Mutating a nanobody against a cytochrome P460 family protein

The target is a cytochrome P460 family protein from Oceanospirillaceae: MIKIICSQSTKLACLLALLTASVLNTTYAEDLPSPAKFNTDNELILPLNYREWVQVGSNVSPNELNNGKAPFNEMRTIYMDRGAFQHWKKTGKFRKGTLLLKEVMSAERYKGLTGSGYAAGDVVAVAGMLKDSEKFANEPGNWGFFRYPKLDNSELFQKTSKQFPTGKCSGCHVSGAQDDMVFTQHYPVLTDSKGTGRVAVPVE

The starting nanobody, numbered sequentially rather than by an antibody scheme: QLQLVESGGGLVQAGGSMRLSCAASGSIYSYIMGWHRQAPGKQRELVAAIRLGRTYYDDSVKGRFTISRDNTKNTVYLQMNSLKVEDTAVYYCARGFGWGEEDWYWGQGTQVTVSS

Predicted starting complex, target first:
């Protein structure tokens, strides 16, 4: 019957392995990878789990407030990738690889017990913006803009998007956005959490 | 690079009819397609719009104008009936991704002149 004798060298190796495992675990727990992936044609692939991300905003643009300049009532829901939100909470900044996705929906009028309102209807389009100082070095804020319309005569959305030309989407974001091309002034989830880690309503 | 080319404008007598066409060099299916007009000295105004089977008309043209599309030809039409002198304007075709989106494309416009 042979017993394994643990030497000092074996104990030291076990201790180093525990230390390295702890360092690796800390590193992986703090940094979720960006969900942004490009195909071989340099088109951004729509991440299909984006509804599981952080919903950071919603907006409604009813025709009745727009005097015929917005003939269709619209609602928007904005999702921010989870790793980017973790970084934003800590630092108040958008990291490289930050991806925001916007669902554009019809806004459907309804009558409720307390009055009339709007609710989200069908999604009609998806739009995205991606921060990358290397890919978009010549773009304002290093943001690229992307769109995913429905395919012709289909309920299916386009799976990939080329970047839109410089200036097509960025002009309103430059002039109207409070933080780094993002309309954070309209997104309490972002303004409350910016560099603070606050992710709920304030409580006592 | 999307191009929108209007055609079908011209001179017409009041009470007459005219059909405008807008040929797009790309898809129109899930986009907002609209006709706007600009009379001399006035702001450009939305006249009619279509998206995914829904239509919109300005009150000034409702019942007289009909917007339609052919997705296989990437073409949008404006049928204008019972034309009035007040309908005289340059008519522009436009494509948008959604309202409040910056991705609007415009045609060069086509003149419609309604004589009394």

All structures here are predicted, and each binding outcome is computed from the modelled interface, not measured.

1. The first mutant changes the binder's isoleucine 32 to tryptophan in CDR1 and tyrosine 105 to alanine in CDR3. The original residues touch target Phe72 and Lys168, respectively. It is predicted to bind worse than the starting design. No reliable pose emerges, so crowding at Phe72 and lost packing at Lys168 are only possibilities.

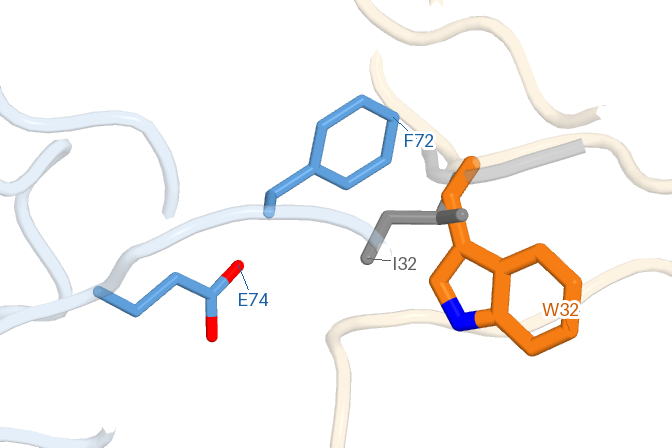
Isoleucine 32 to tryptophan near target Phe72 and Glu74, with the old side chain gray, the new one orange and target residues blue. In every panel, a dashed line is a polar contact in that particular model; some don't hold up in repeat predictions, and the text doesn't count them.

2. In CDR3, arginine 95 goes to serine and phenylalanine 97 to arginine. Arg95 has no stable target contact, while Phe97 lies against target Ala125, Val126, Arg147, Tyr148 and Pro149. The predicted effect is strongly negative. The binder's placement is uncertain, but a positive charge probably suits this largely nonpolar patch beside Arg147 poorly.

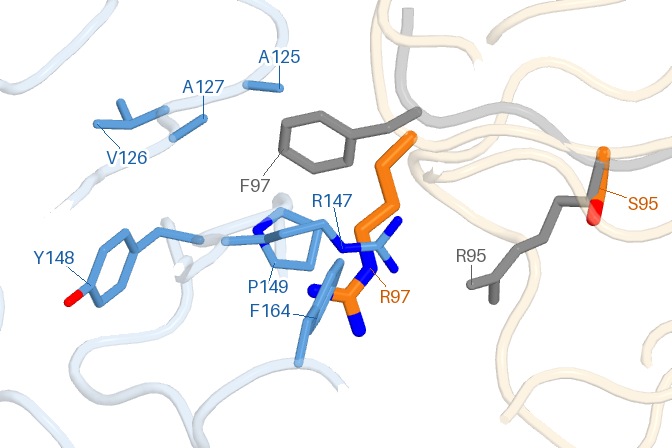
Phenylalanine 97 to arginine and arginine 95 to serine, overlaid on the earlier pose near target Ala125, Arg147 and Pro149.

3. Two CDR3 mutations take tryptophan 99 to phenylalanine and glutamate 101 to aspartate. Trp99 contacts target Lys69 through Phe72 and Glu74, and its backbone hydrogen-bonds to Glu74 and Arg76; Glu101 pairs with target Lys102. The mutant scores level with the starting design and is not kept. Phe99 meets target Ser61, Asn66, Lys69 and Ala70 and retains the Glu74 bond, while Asp101 keeps the salt bridge. Similar chemistry appears to do similar work.

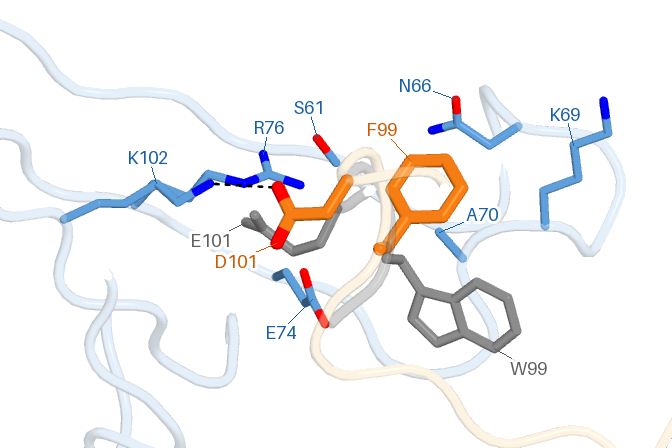
Tryptophan 99 to phenylalanine and glutamate 101 to aspartate, with target Ser61, Asn66, Glu74 and Lys102.

4. This mutant changes isoleucine 50 to leucine and arginine 51 to lysine in CDR2, plus glutamate 101 to arginine. Ile50 grazes target Phe72, Arg51 rests on that ring and pairs with target Glu74, and Glu101 pairs with target Lys102. By the model, it is less likely to bind. With no dependable pose, repulsion from Lys102 or lysine's shorter reach toward Glu74 remains conjecture.

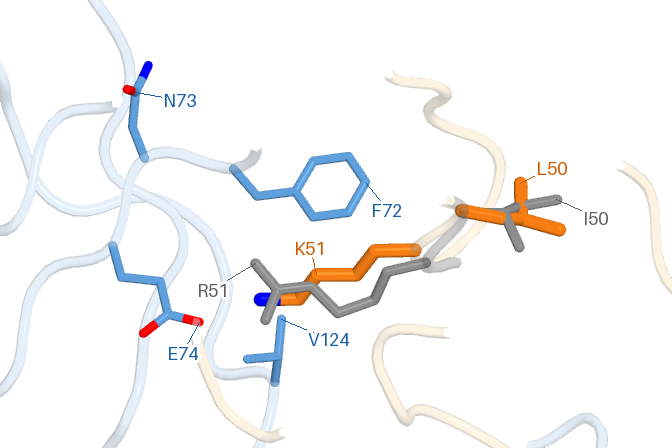
Arginine 51 to lysine and isoleucine 50 to leucine, overlaid on the earlier pose beside target Phe72 and Glu74.

5. Here arginine 51 goes to tyrosine, tryptophan 99 to asparagine and aspartate 103 to glutamate. Arg51 and Trp99 both engage target Phe72 and Glu74; Asp103, in CDR3, touches target Phe164 and pairs with Arg147. The mutant scores far below the starting design. Its pose is unresolved, though it plausibly loses both a salt bridge and broad aromatic packing.

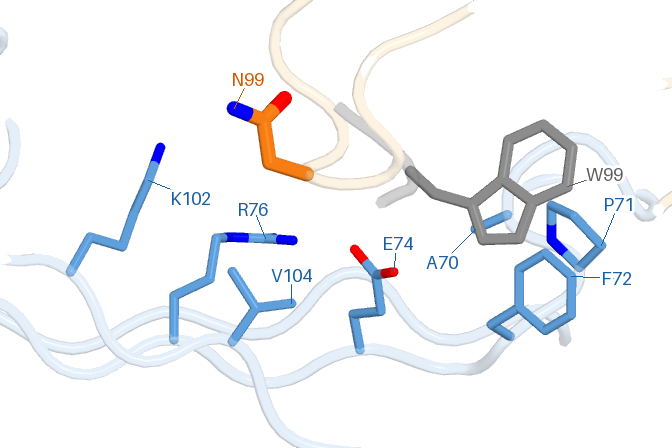
Tryptophan 99 to asparagine, with target Pro71, Phe72, Glu74 and Arg76.

6. Arginine 51 to tyrosine and aspartate 103 to glutamate recur with Trp99 intact, again altering the partners of target Glu74 and Arg147. The predicted effect is negative, and the starting design remains the best design so far. The pose is again uncertain. The drop is smaller than in mutant 5, suggesting that asparagine at 99 does harm of its own there.

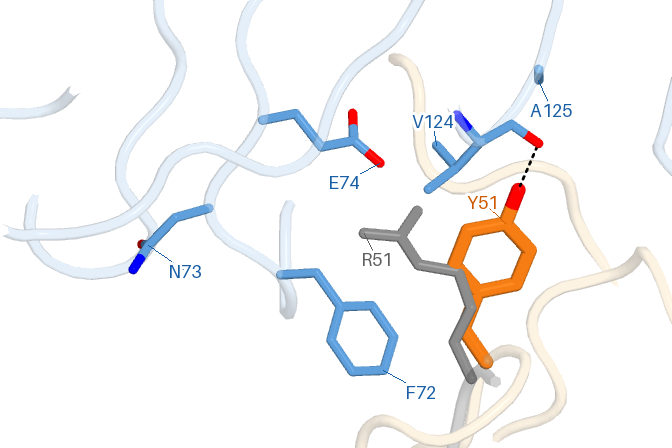
Arginine 51 to tyrosine, with target Phe72, Glu74 and Val124.

7. Within CDR3, glycine 98 changes to serine, tryptophan 99 to phenylalanine and tryptophan 104 to phenylalanine. Gly98 only brushes target Glu74, Trp99 lies along the target's Lys69 loop, and the Trp104 backbone bonds to target Lys168. This mutant is predicted to bind better and becomes the best design so far, carrying all three mutations forward. Ser98 reaches target Val104, Phe99 packs as in mutant 3, and the backbone bonds persist. Serine may fill a small gap, but its contribution is not isolated.

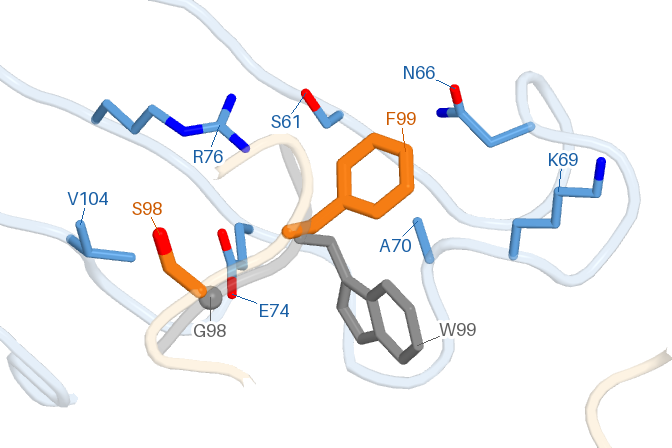
Tryptophan 99 to phenylalanine and glycine 98 to serine, with target Ser61, Asn66, Glu74 and Val104.

8. On that design, serine 30 goes to proline, phenylalanine 99 to leucine and phenylalanine 104 to tyrosine. Ser30, in CDR1, hydrogen-bonds to the backbone of target Lys150, while the phenylalanines engage the target's Lys69 loop and Lys168. Binding is much less likely, by the model, which cannot place the mutant reliably. Proline cannot donate that hydrogen bond and leucine lacks a flat ring; either could matter.

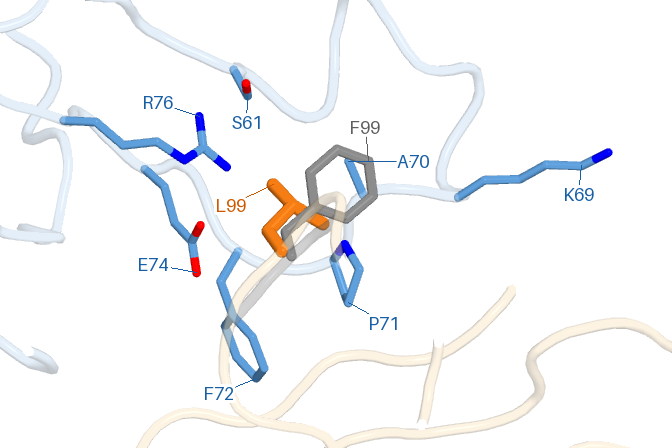
Phenylalanine 99 to leucine, with target Ser61, Lys69, Ala70 and Glu74.

9. The mutations are isoleucine 50 to valine and arginine 51 to aspartate. Ile50 hardly meets target Phe72, whereas Arg51 contacts target Phe72 and Val124 and pairs with Glu74. The mutant scores far below the best design so far. No trustworthy pose results, but an acid facing Glu74 is a likely cause, consistent with the decline in every mutant replacing Arg51.

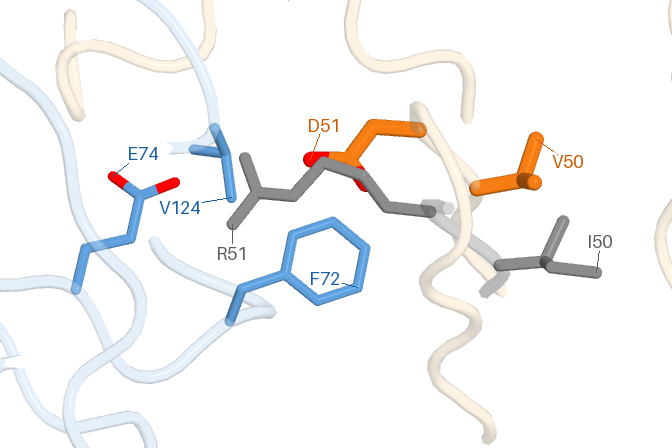
Arginine 51 to aspartate and isoleucine 50 to valine, with target Phe72, Glu74 and Val124.

10. This mutant takes tyrosine 31 to methionine, isoleucine 50 to leucine and tyrosine 56 to tryptophan. Tyr31, in CDR1, rests on target Pro149; Ile50 skims target Phe72; Tyr56, in CDR2, covers target Pro71 and Phe72. It is predicted to bind far worse. The new residues keep the same partners. Elsewhere, Ser98 trades target Val104 for a hydrogen bond to Glu74, and Asp103 leaves target Phe164. These shifts hardly explain so large a drop.

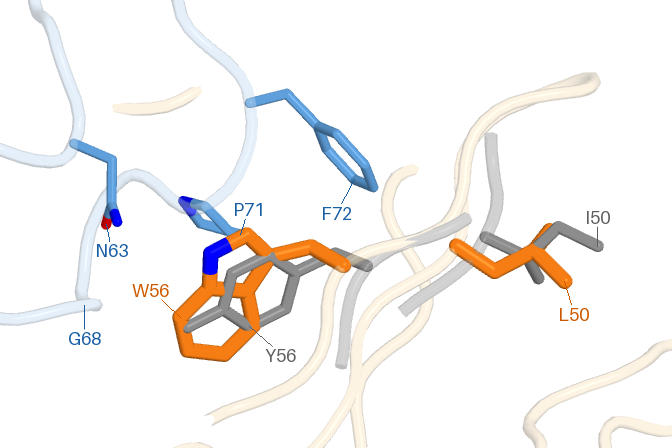
Tyrosine 56 to tryptophan and isoleucine 50 to leucine, with target Pro71 and Phe72.

11. Arginine 54 changes to valine, serine 98 to isoleucine and glutamate 102 to isoleucine. Arg54, in CDR2, touches target Phe72 and pairs with Glu108; Ser98 and Glu102 touch target Val104 and Cys172, respectively. The predicted effect is strongly negative. Without a settled pose, a lost salt bridge and crowding at position 98 are tentative explanations.

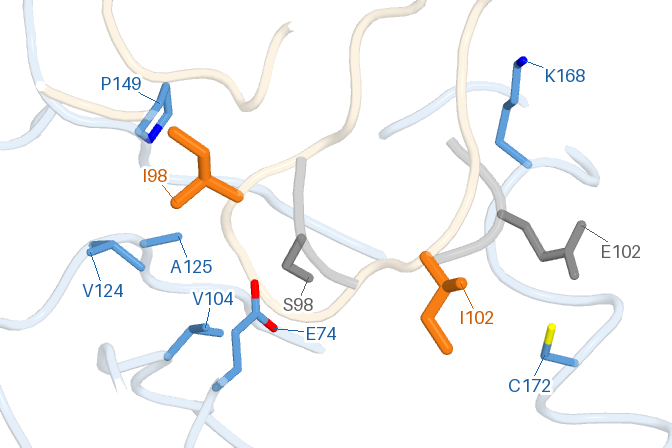
Serine 98 to isoleucine and glutamate 102 to isoleucine, overlaid on the earlier pose near target Val104 and Cys172.

12. Next come tyrosine 31 to threonine, isoleucine 50 to threonine and arginine 54 to methionine. Tyr31 contacts target Pro149, Ile50 grazes target Phe72, and Arg54 engages target Phe72 and Glu108. The model finds this mutant far less likely to bind and gives no clear pose. As in mutant 11, Glu108 loses its charged partner, which may contribute.

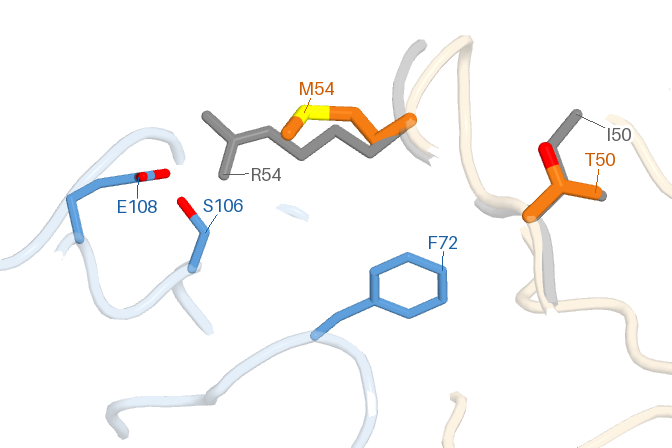
Arginine 54 to methionine and isoleucine 50 to threonine, overlaid on the earlier pose beside target Phe72 and Glu108.

13. This mutant changes tyrosine 56 to phenylalanine, phenylalanine 97 to tryptophan and serine 98 to glycine. The old residues touch, in turn, target Pro71 and Phe72, the patch around Val126 and Tyr148, and Val104. It scores below the best design so far. Phe56 keeps its partners, but Trp97 loses Val126 and Tyr148, and Gly98 loses Val104. The Phe99 bond to target Glu74 and a Glu101 salt bridge to target Arg147 also disappear, suggesting a less snugly seated CDR3.

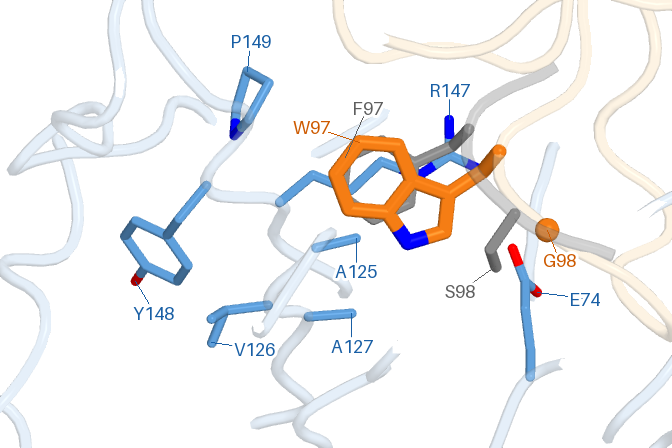
Phenylalanine 97 to tryptophan and serine 98 to glycine, with target Glu74, Val126, Arg147 and Tyr148.

14. Tyrosine 56 goes to asparagine and phenylalanine 99 to tyrosine. Tyr56 covers target Pro71 and Phe72, and Phe99 meets target Ser61, Asn66, Lys69 and Ala70. Predicted binding is essentially unchanged, and neither mutation is kept. Asn56 gives up Phe72 but hydrogen-bonds to the Pro71 backbone, perhaps compensating. Tyr99 loses only Ser61, and Asp103 loses its salt bridge to target Arg147.

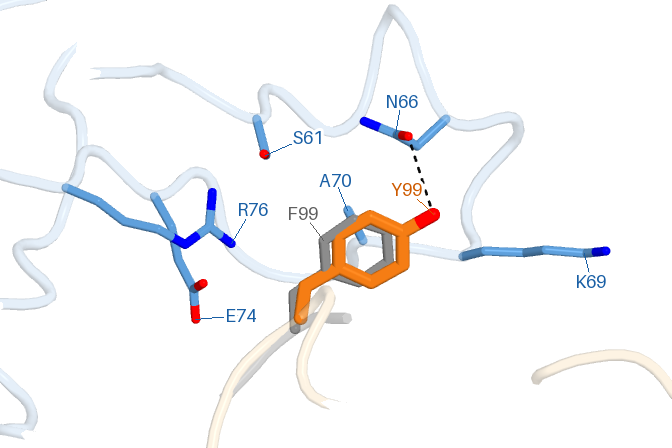
Phenylalanine 99 to tyrosine, with target Ser61, Asn66, Lys69 and Ala70.

15. Changing tyrosine 56 to arginine and tyrosine 105 to threonine replaces one ring on target Pro71 and Phe72 and another on target Lys168. The mutant scores about the same as the best design so far, which stays. Arg56 retains both partners and hydrogen-bonds to target Asn63. This may offset Thr105 scarcely reaching Lys168 and Glu101 losing its pairing with target Arg147.

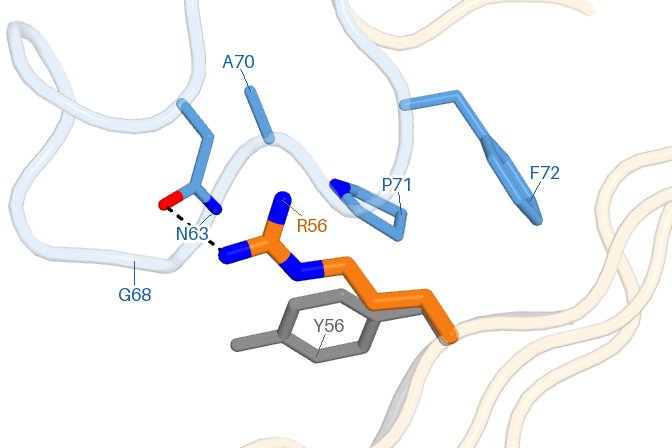
Tyrosine 56 to arginine, with target Asn63, Pro71 and Phe72.

16. In CDR3, glycine 96 changes to glutamine and glutamate 101 to aspartate. Gly96 has no persistent target contact, while Glu101 pairs with target Lys102 and Arg147. The mutant is predicted to bind far better, and both mutations are kept. Gln96 likewise has no steady partner, and Asp101 pairs only with Arg147, which loses its salt bridge to binder Asp103. Binder Glu102 gains packing against target Lys168 and Cys169 and a hydrogen bond to the Gly171 backbone. The loop may settle into a better shape. Asp101 also appears in the neutral mutant 3, so the gain may depend on Gln96 or the surrounding mutations.

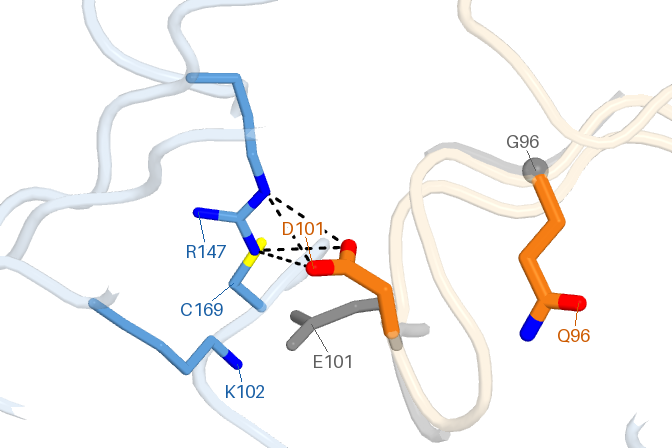
Glutamate 101 to aspartate and glycine 96 to glutamine, with target Lys102, Arg147 and Cys169.

The best design overall is mutant 16, with Gln96, Ser98, Phe99, Asp101 and Phe104. It has a confidently modelled interface and is predicted to bind far better than the start: QLQLVESGGGLVQAGGSMRLSCAASGSIYSYIMGWHRQAPGKQRELVAAIRLGRTYYDDSVKGRFTISRDNTKNTVYLQMNSLKVEDTAVYYCARQFSFGDEDFYWGQGTQVTVSS

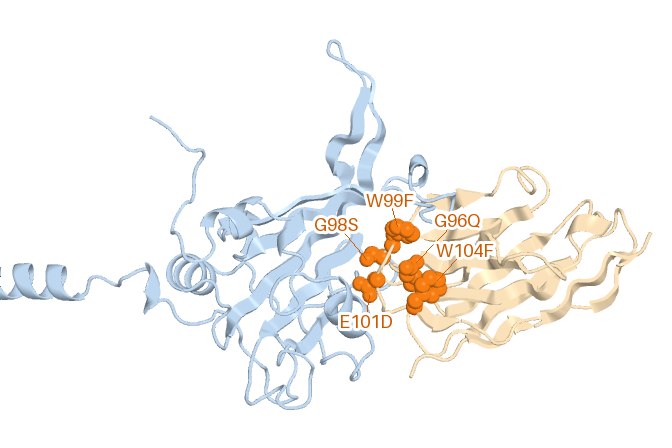
The final complex, with the target pale blue, the binder pale orange and side chains that differ from the start as orange spheres.

The predictions favor a binder that surrounds target Phe72 and matches the nearby acids, with Arg51 facing target Glu74 and Arg54 facing target Glu108. In CDR3 they favor phenylalanine at 97 on the patch around target Val126 and Tyr148, a small serine at 98 and an aromatic ring at 99. Acidic residues follow, with Asp101 pairing with target Arg147 and Glu102 hydrogen-bonding to the target backbone from Cys169 to Cys172. Gln96 may help indirectly. In CDR1, Ser30 and Tyr31 hold target Lys150 and Pro149. Binder positions 56 and 105 look more tolerant.

The predictions disfavor mutants that replace either CDR2 arginine, put arginine or tryptophan at 97, remove the ring at 99, or swap the acids at 101 and 102 for basic or nonpolar residues. Mutants altering positions 30 to 32 also score lower. Because every mutant combines mutations, these preferences for individual positions remain inferences.